Side-chain substitutions in a minibinder against a PolC-type DNA polymerase III

A tyrosine on one of the target's helices lies at the centre of this site, where its ring offers a surface for packing and its hydroxyl a partner for hydrogen bonds. The target is a PolC-type DNA polymerase III from a bioreactor metagenome, possibly a single domain of it, and the binder is a 70-residue minibinder. All structures and changes in binding described here are computed, not measured.

Target sequence: MMSFRVAYYKVHHPLEFYSVYFTVRADLFDVSLAAGGAERVLETIRELERASAKMTDSEKGRNKDIVTILEVVYEMNMRGIELLPVDLYKSDATKFLVEDGALRPPFNSIPGVGNNAAEALAENRTGQVFHTIEEFRAVTKANSGVIAAMEKCGCFEGLDKSAQISLFSFE

Starting binder sequence: DIIDEFLSYEKFFSSEEKEFFEILAGMYKYFEDRLENSSGDDEDSEENEEVLKELEEDMKEFLDYLKKKQ

Predicted structure:
């Protein structure tokens, strides 16, 4: 009975539903697996299902939970709702936000960025404008592992590593 | 209120039951925030109030169902 009411809200309030759904299950959400649009997500699901045959029982359980989340991402994408990139200024620490008909994933959706690191990022970036990755690291106090994870996800696209790199780029 | 009542009983519920309630509660908070931040648009306010009423009713019915299952 209650699953019918949840489906009702998914049909009639899809943006709000997907935002809340992924936020509630954020510990299973990996933005690196969920990005790229419906076709890419479907490929990822198929890859994970093929890899399942070689997994231990524990790994299969986690893999099934991850696939379930990705199936919902696929459904969302097929309904025309995009998953935006993680953004230094717009992303929340732990909540998926509705942004102009799409969803903005949180910092903790990045593999390797836990809840505590995500909360610190959100707090320390507030009111700031960053021109380099070095500046971001210094202001936010993020450790090298967090910076590497964010860089791998493309969070620093468009930023120089340091002020001196932009000078060298003139050549 | 209803969210506080759920929290007082949540240790007795399954993971799936908690998840369903958390989704409804999360949606309630989302529309509540939208209503509080709405400044003077009566049409949006009425629609948001109706959704909040539906969500509150669903959460009450679900919690009552879960309590009777015990």
């Amino acid at each position: 009975m209650m699953s019918f009411r949840v489906a009702y809200y998914k049909v009639h309030h899809p943006l709000e539903f997907y935002s809340v759904y992924f936020t509630v299950r954020a510990d299973l959400f990996d933005v690196s697996l969920a990005a790229g649009g419906a076709e890419r997500v479907l490929e990822t699901i198929r890859e994970l299902e093929r890899a399942s045959a070689k997994m231990t029982d524990s790994e299969k359980g986690r893999n099934k939970d991850i696939v379930t989340i990705l199936e919902v991402v696929y459904e969302m994408n097929m309904r025309g709702i995009e998953l935006l990139p993680v953004d230094l200024y717009k992303s929340d620490a732990t909540k998926f936000l509705v942004e102009d008909g799409a969803l903005r994933p949180p910092f903790n959706s990045i593999p390797g960025v836990g809840n505590n690191a995500a909360e610190a990022l959100a707090e320390n970036r507030t009111g700031q404008v960053f021109h380099t990755i070095e500046e971001f690291r210094a202001v936010t106090k993020a450790n090298s592992g967090v910076i590497a994870a964010m860089e791998k996800c493309g969070c620093f696209e468009g930023l120089d590593k340091s002020a001196q790199i932009s000078l060298f780029s003139f050549e | 209120d209803i969210i506080d009542e759920f929290l007082s009983y949540e240790k007795f519920f399954s993971s799936e039951e908690k998840e369903f309630f958390e989704i409804l509660a999360g949606m309630y908070k989302y529309f509540e925030d939208r209503l509080e931040n709405s400044s003077g648009d009566d049409e949006d306010s009425e629609e948001n109030e109706e959704v909040l009423k539906e969500l509150e009713e669903d959460m009450k019915e679900f919690l009552d169902y879960l309590k009777k299952k015990q």

The tyrosine, Y9, is approached by the binder's second and third helices. Around it the target presents nonpolar side chains such as M2, F17 and V20, together with H13 and the charged R5, E16 and R25. Each mutant carries one substitution and is compared with the incumbent, the best design up to that point.

The F20N mutant is predicted to be an improvement. In the binder's second helix, F20 packs against target M2 and S3, whereas asparagine touches M2 and V6, and binder L24 now reaches V6 as well. Removing the bulky ring may let this helix settle more closely against the target. F20N is carried forward as the incumbent.

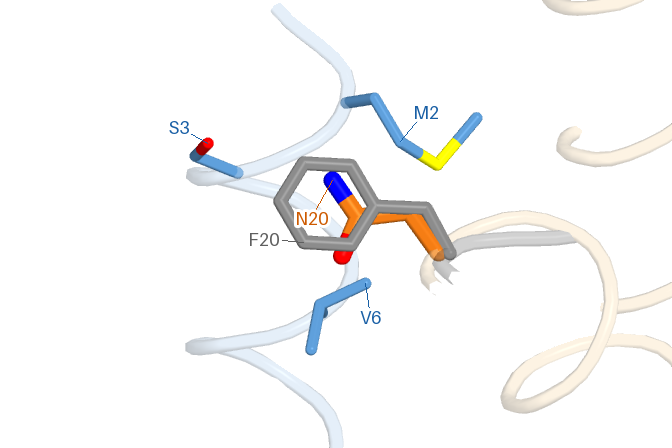
F20N beside target M2, S3 and V6, with the old side chain in gray, the new one in orange and target residues in blue. These views use one predicted model apiece and draw its polar contacts as dashes; the text counts only contacts that most of the models share.

The L24F variant looks like a weaker binder than the incumbent in the prediction. One turn along the same helix, leucine lies against target M2, V6 and Y9. Phenylalanine keeps V6 and Y9 but trades M2 for R5, which suggests that the larger, flatter group fits this hollow less well.

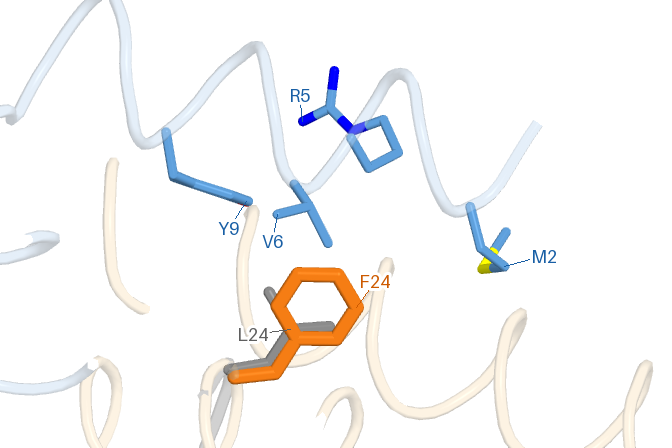
L24F with target M2, R5, V6 and Y9.

The expected effect of L55F is much weaker binding. L55, in the binder's third helix, packs on target Y9 and makes a backbone hydrogen bond to it. Phenylalanine still touches the tyrosine, but that bond disappears, as do the backbone bond from binder E54 and the packing of binder D58 on Y9. The ring probably displaces the helix, and new contacts elsewhere, including a hydrogen bond from E54 to target Y8, do not compensate.

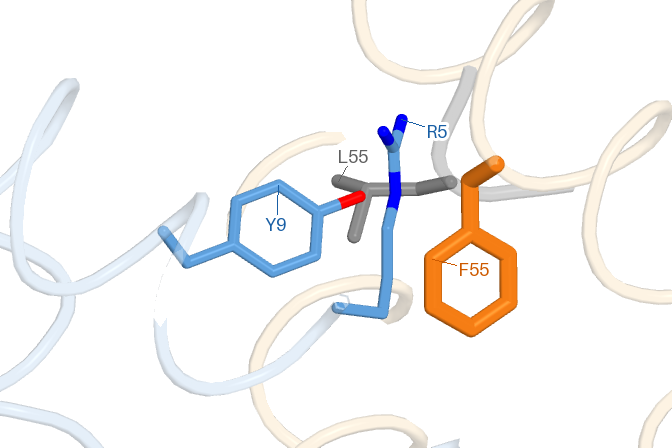
L55F with target R5 and Y9.

When the binder is altered by R34S, its modelled grip stays about as it was. The arginine, in the second helix, forms a salt bridge with target E16, while serine makes no lasting contact. The bridge seems to contribute little, as is common for ion pairs open to water.

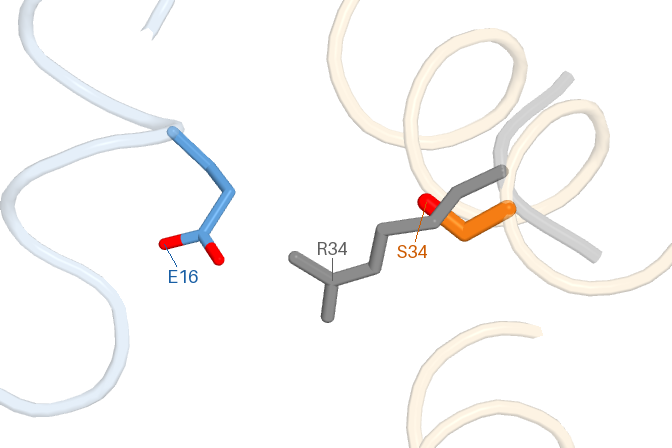
R34S with target E16.

The R34K mutant is predicted to make no real difference. Lysine preserves the positive charge and the salt bridge to target E16. Since keeping and removing the bridge give similar results, the position appears permissive, and R34 stays.

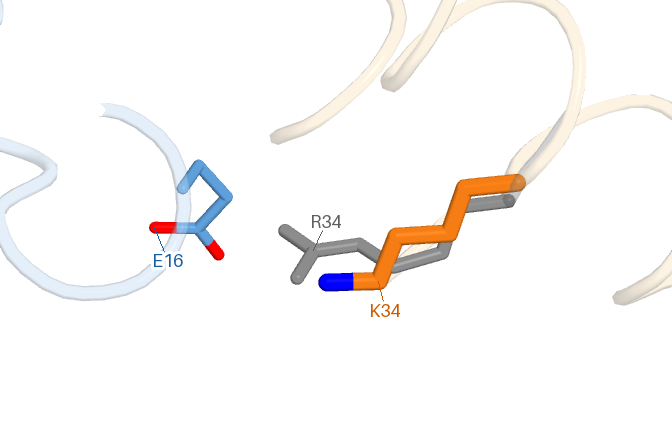
R34K with target E16.

The V51F variant is computed to bind far less well than the incumbent. V51, in the third helix, rests on target H13. Phenylalanine touches both H13 and Y9, yet binder E54 and L55 lose their backbone hydrogen bonds to Y9, and binder Y30 leaves target V98. The extra bulk plausibly props the helix away from the tyrosine.

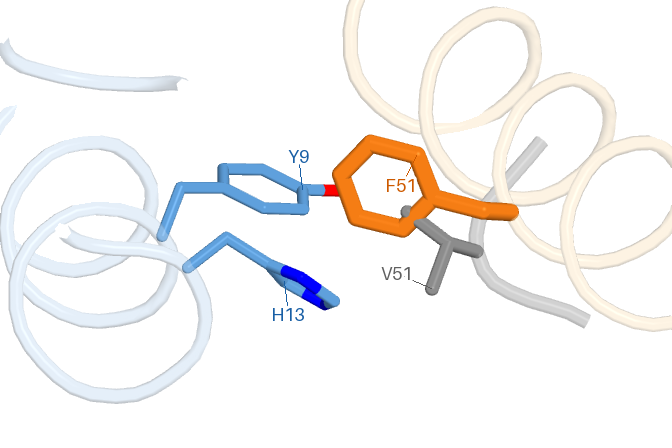
V51F with target Y9 and H13.

The likely effect of F31K is a large loss of binding. F31, in the second helix, packs against target H13 and E16. Lysine gives up H13 and forms a salt bridge with E16, while binder R34 loses its own bridge to that glutamate. Even with a new ion pair between binder E54 and target R5, charge appears to be a poor replacement for the ring's packing.

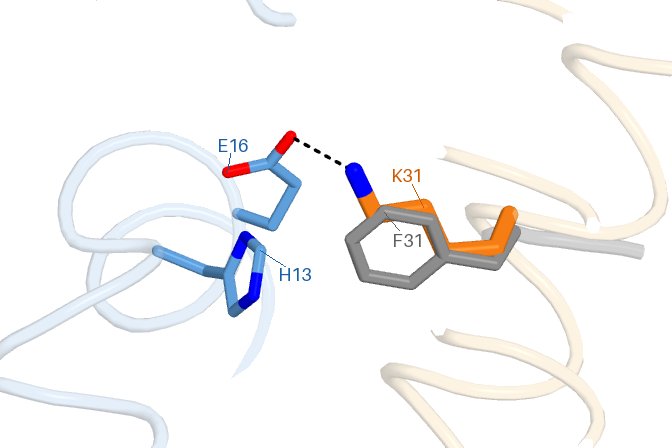
F31K with target H13 and E16.

With V51Q, the binder's predicted hold loosens greatly. Glutamine keeps the packing on target H13 and adds a hydrogen bond to it, but the backbone bonds from binder E54 and L55 to target Y9 are again lost. A longer side chain seems to cost more here than its new bond returns.

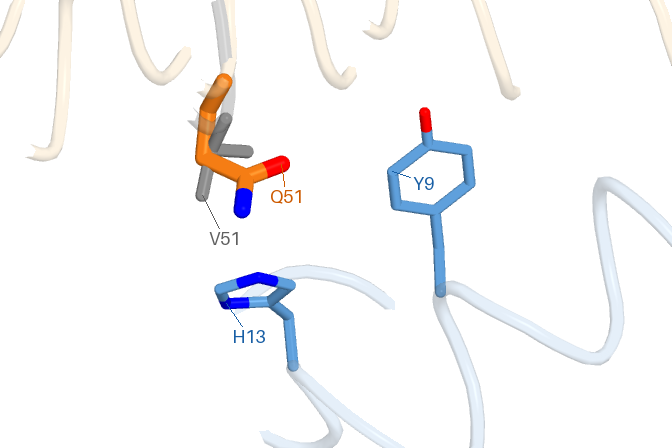
V51Q with target Y9 and H13.

The F31L mutant is a predicted step backward. Leucine still packs on target E16 but no longer on H13, and binder E19 stops packing on target R25. The penalty is smaller than with lysine, so nonpolar character probably helps, while the contact with the histidine may need the reach of a ring.

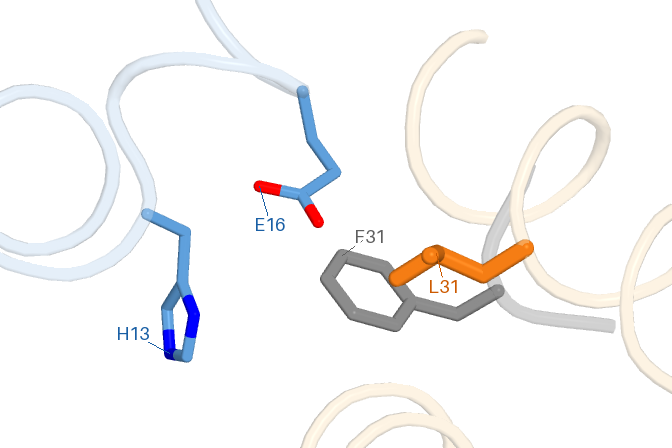
F31L with target H13 and E16.

The F62Y variant is modelled as neither a better nor a worse binder than the incumbent. Both rings pack on target M2 from the third helix. The added hydroxyl finds no partner on the target, and F62 is retained.

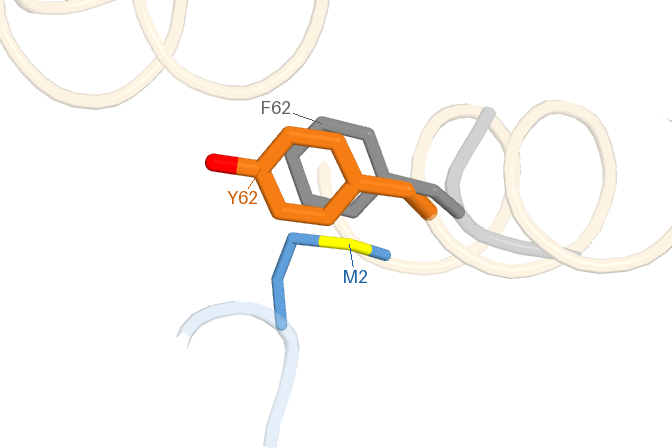
F62Y with target M2.

The computed effect of L24Q is a steep fall in binding. Where leucine packs on target M2, V6 and Y9, glutamine only grazes V6, and binder N20 also loses M2. A polar amide is presumably ill suited to this nonpolar patch. Together with L24F, the result suggests that both shape and hydrophobicity matter here.

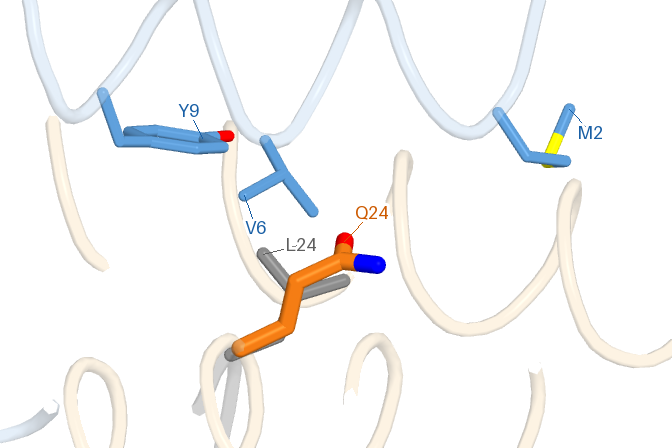
L24Q with target M2, V6 and Y9.

The substitution V51K is expected to slacken the binder's grip severely. Lysine still lies against target H13, but binder E54 and L55 once more lose their backbone bonds to target Y9. Aromatic, neutral polar and charged replacements all share this loss, which points to size as the common cause.

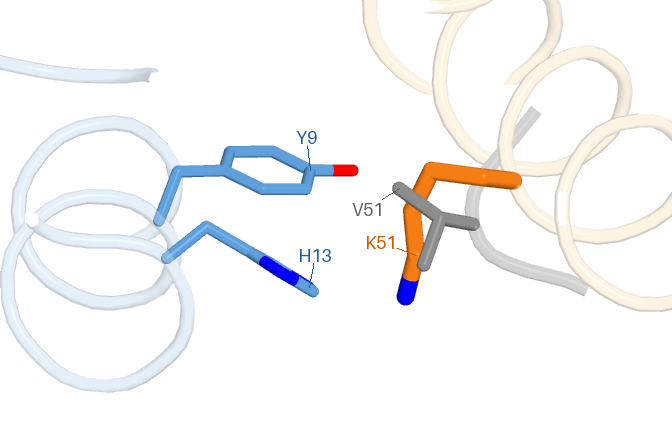
V51K with target Y9 and H13.

The E54D mutant comes out level with the incumbent in the prediction. This third-helix position bonds to target Y9 through the backbone, and the bond survives with aspartate, which may be why a shorter side chain matters little. E54 is kept.

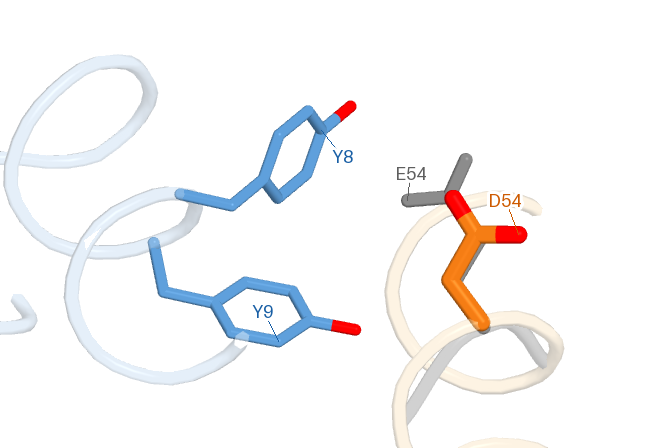
E54D with target Y8 and Y9.

The N20L variant is expected to bind about as well as the incumbent. Leucine keeps the contact with target V6 and loses that with M2. Because a nonpolar residue serves as well as asparagine, the earlier gain more likely came from removing phenylalanine than from adding an amide. N20 remains.

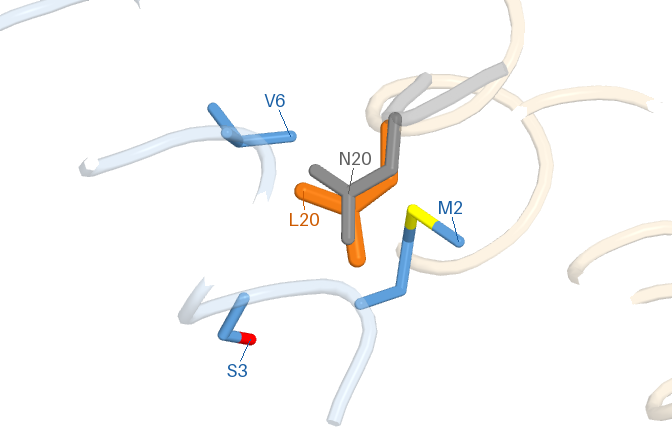
N20L with target M2, S3 and V6.

The predicted effect of Y30L is stronger binding. In the second helix, Y30 packs against target E16 and against V98, which lies on a strand. Leucine keeps only E16, and binder E19 stops packing on target R25. These losses do not explain the gain, though leucine's greater preference for helices might contribute. Y30L joins F20N in the incumbent.

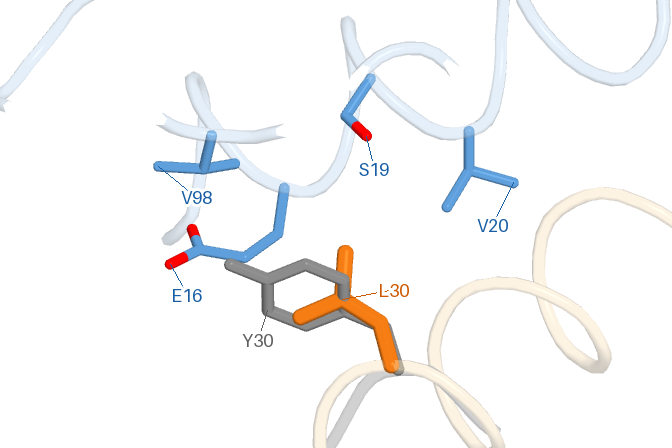
Y30L with target E16, S19, V20 and V98.

Altering the binder by E22L leaves its computed hold essentially unchanged. Glutamate and leucine both pack on target V24 from the second helix. The nonpolar carbons of glutamate may already supply what this contact needs, and E22 stays.

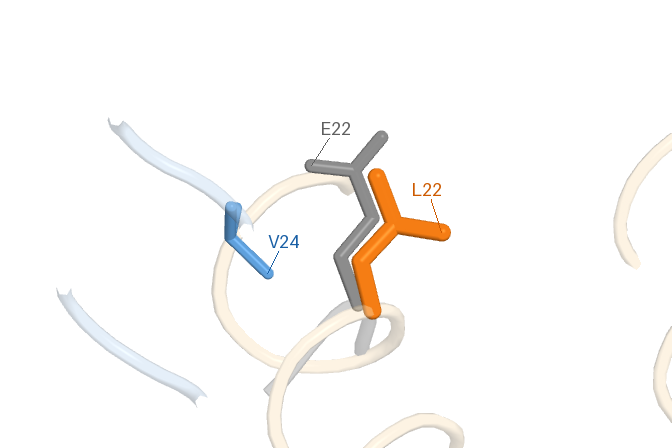
E22L with target V24.

The N48I mutant is predicted to be neutral. Neither asparagine nor isoleucine makes a persistent contact with the target from this third-helix position, so the added hydrophobic surface seems to go unused. The substitution is not adopted.

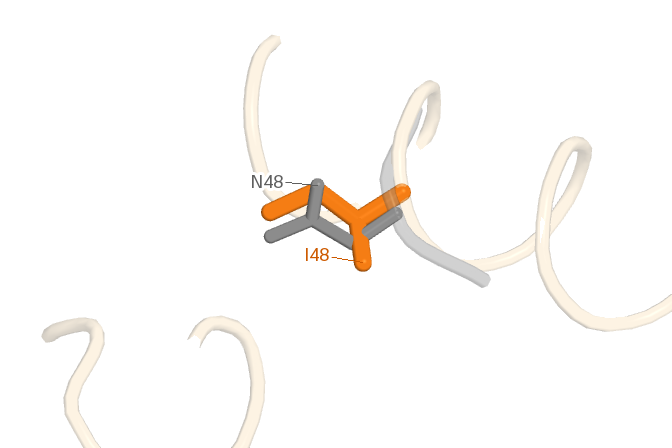
N48I, with no target residue near enough to be drawn.

The best design overall therefore carries F20N and Y30L. It is predicted to bind far better than the starting design, and its interface is modelled with confidence.

Final binder sequence: DIIDEFLSYEKFFSSEEKENFEILAGMYKLFEDRLENSSGDDEDSEENEEVLKELEEDMKEFLDYLKKKQ

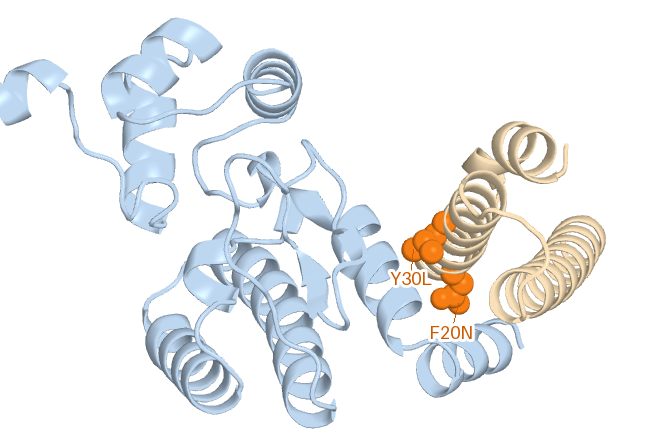
The whole final complex, with the target in pale blue, the binder in pale orange and the side chains that differ from the start as orange spheres.

The predictions favor a binder that fits closely around target Y9 and H13. In the third helix this means a small residue such as valine at 51 and leucine at 55, preserving the backbone hydrogen bonds from 54 and 55 to Y9. In the second helix it means leucine at 24 against target M2, V6 and Y9, and phenylalanine at 31 against target H13 and E16. Binder I23 and M27 also pack on the target, and binder D58 and E19 pair with target R5 and R25, but these positions remain untested.

Medium-sized side chains are favored over the original rings at binder positions 20 (asparagine or leucine) and 30 (leucine), while 22, 34, 48, 54 and 62 tolerate the substitutions tried. The predictions argue against added bulk at 24, 51 or 55, against polar residues at 24 or 31, and against gaining a hydrogen bond or salt bridge at the expense of the close fit around target Y9 and H13.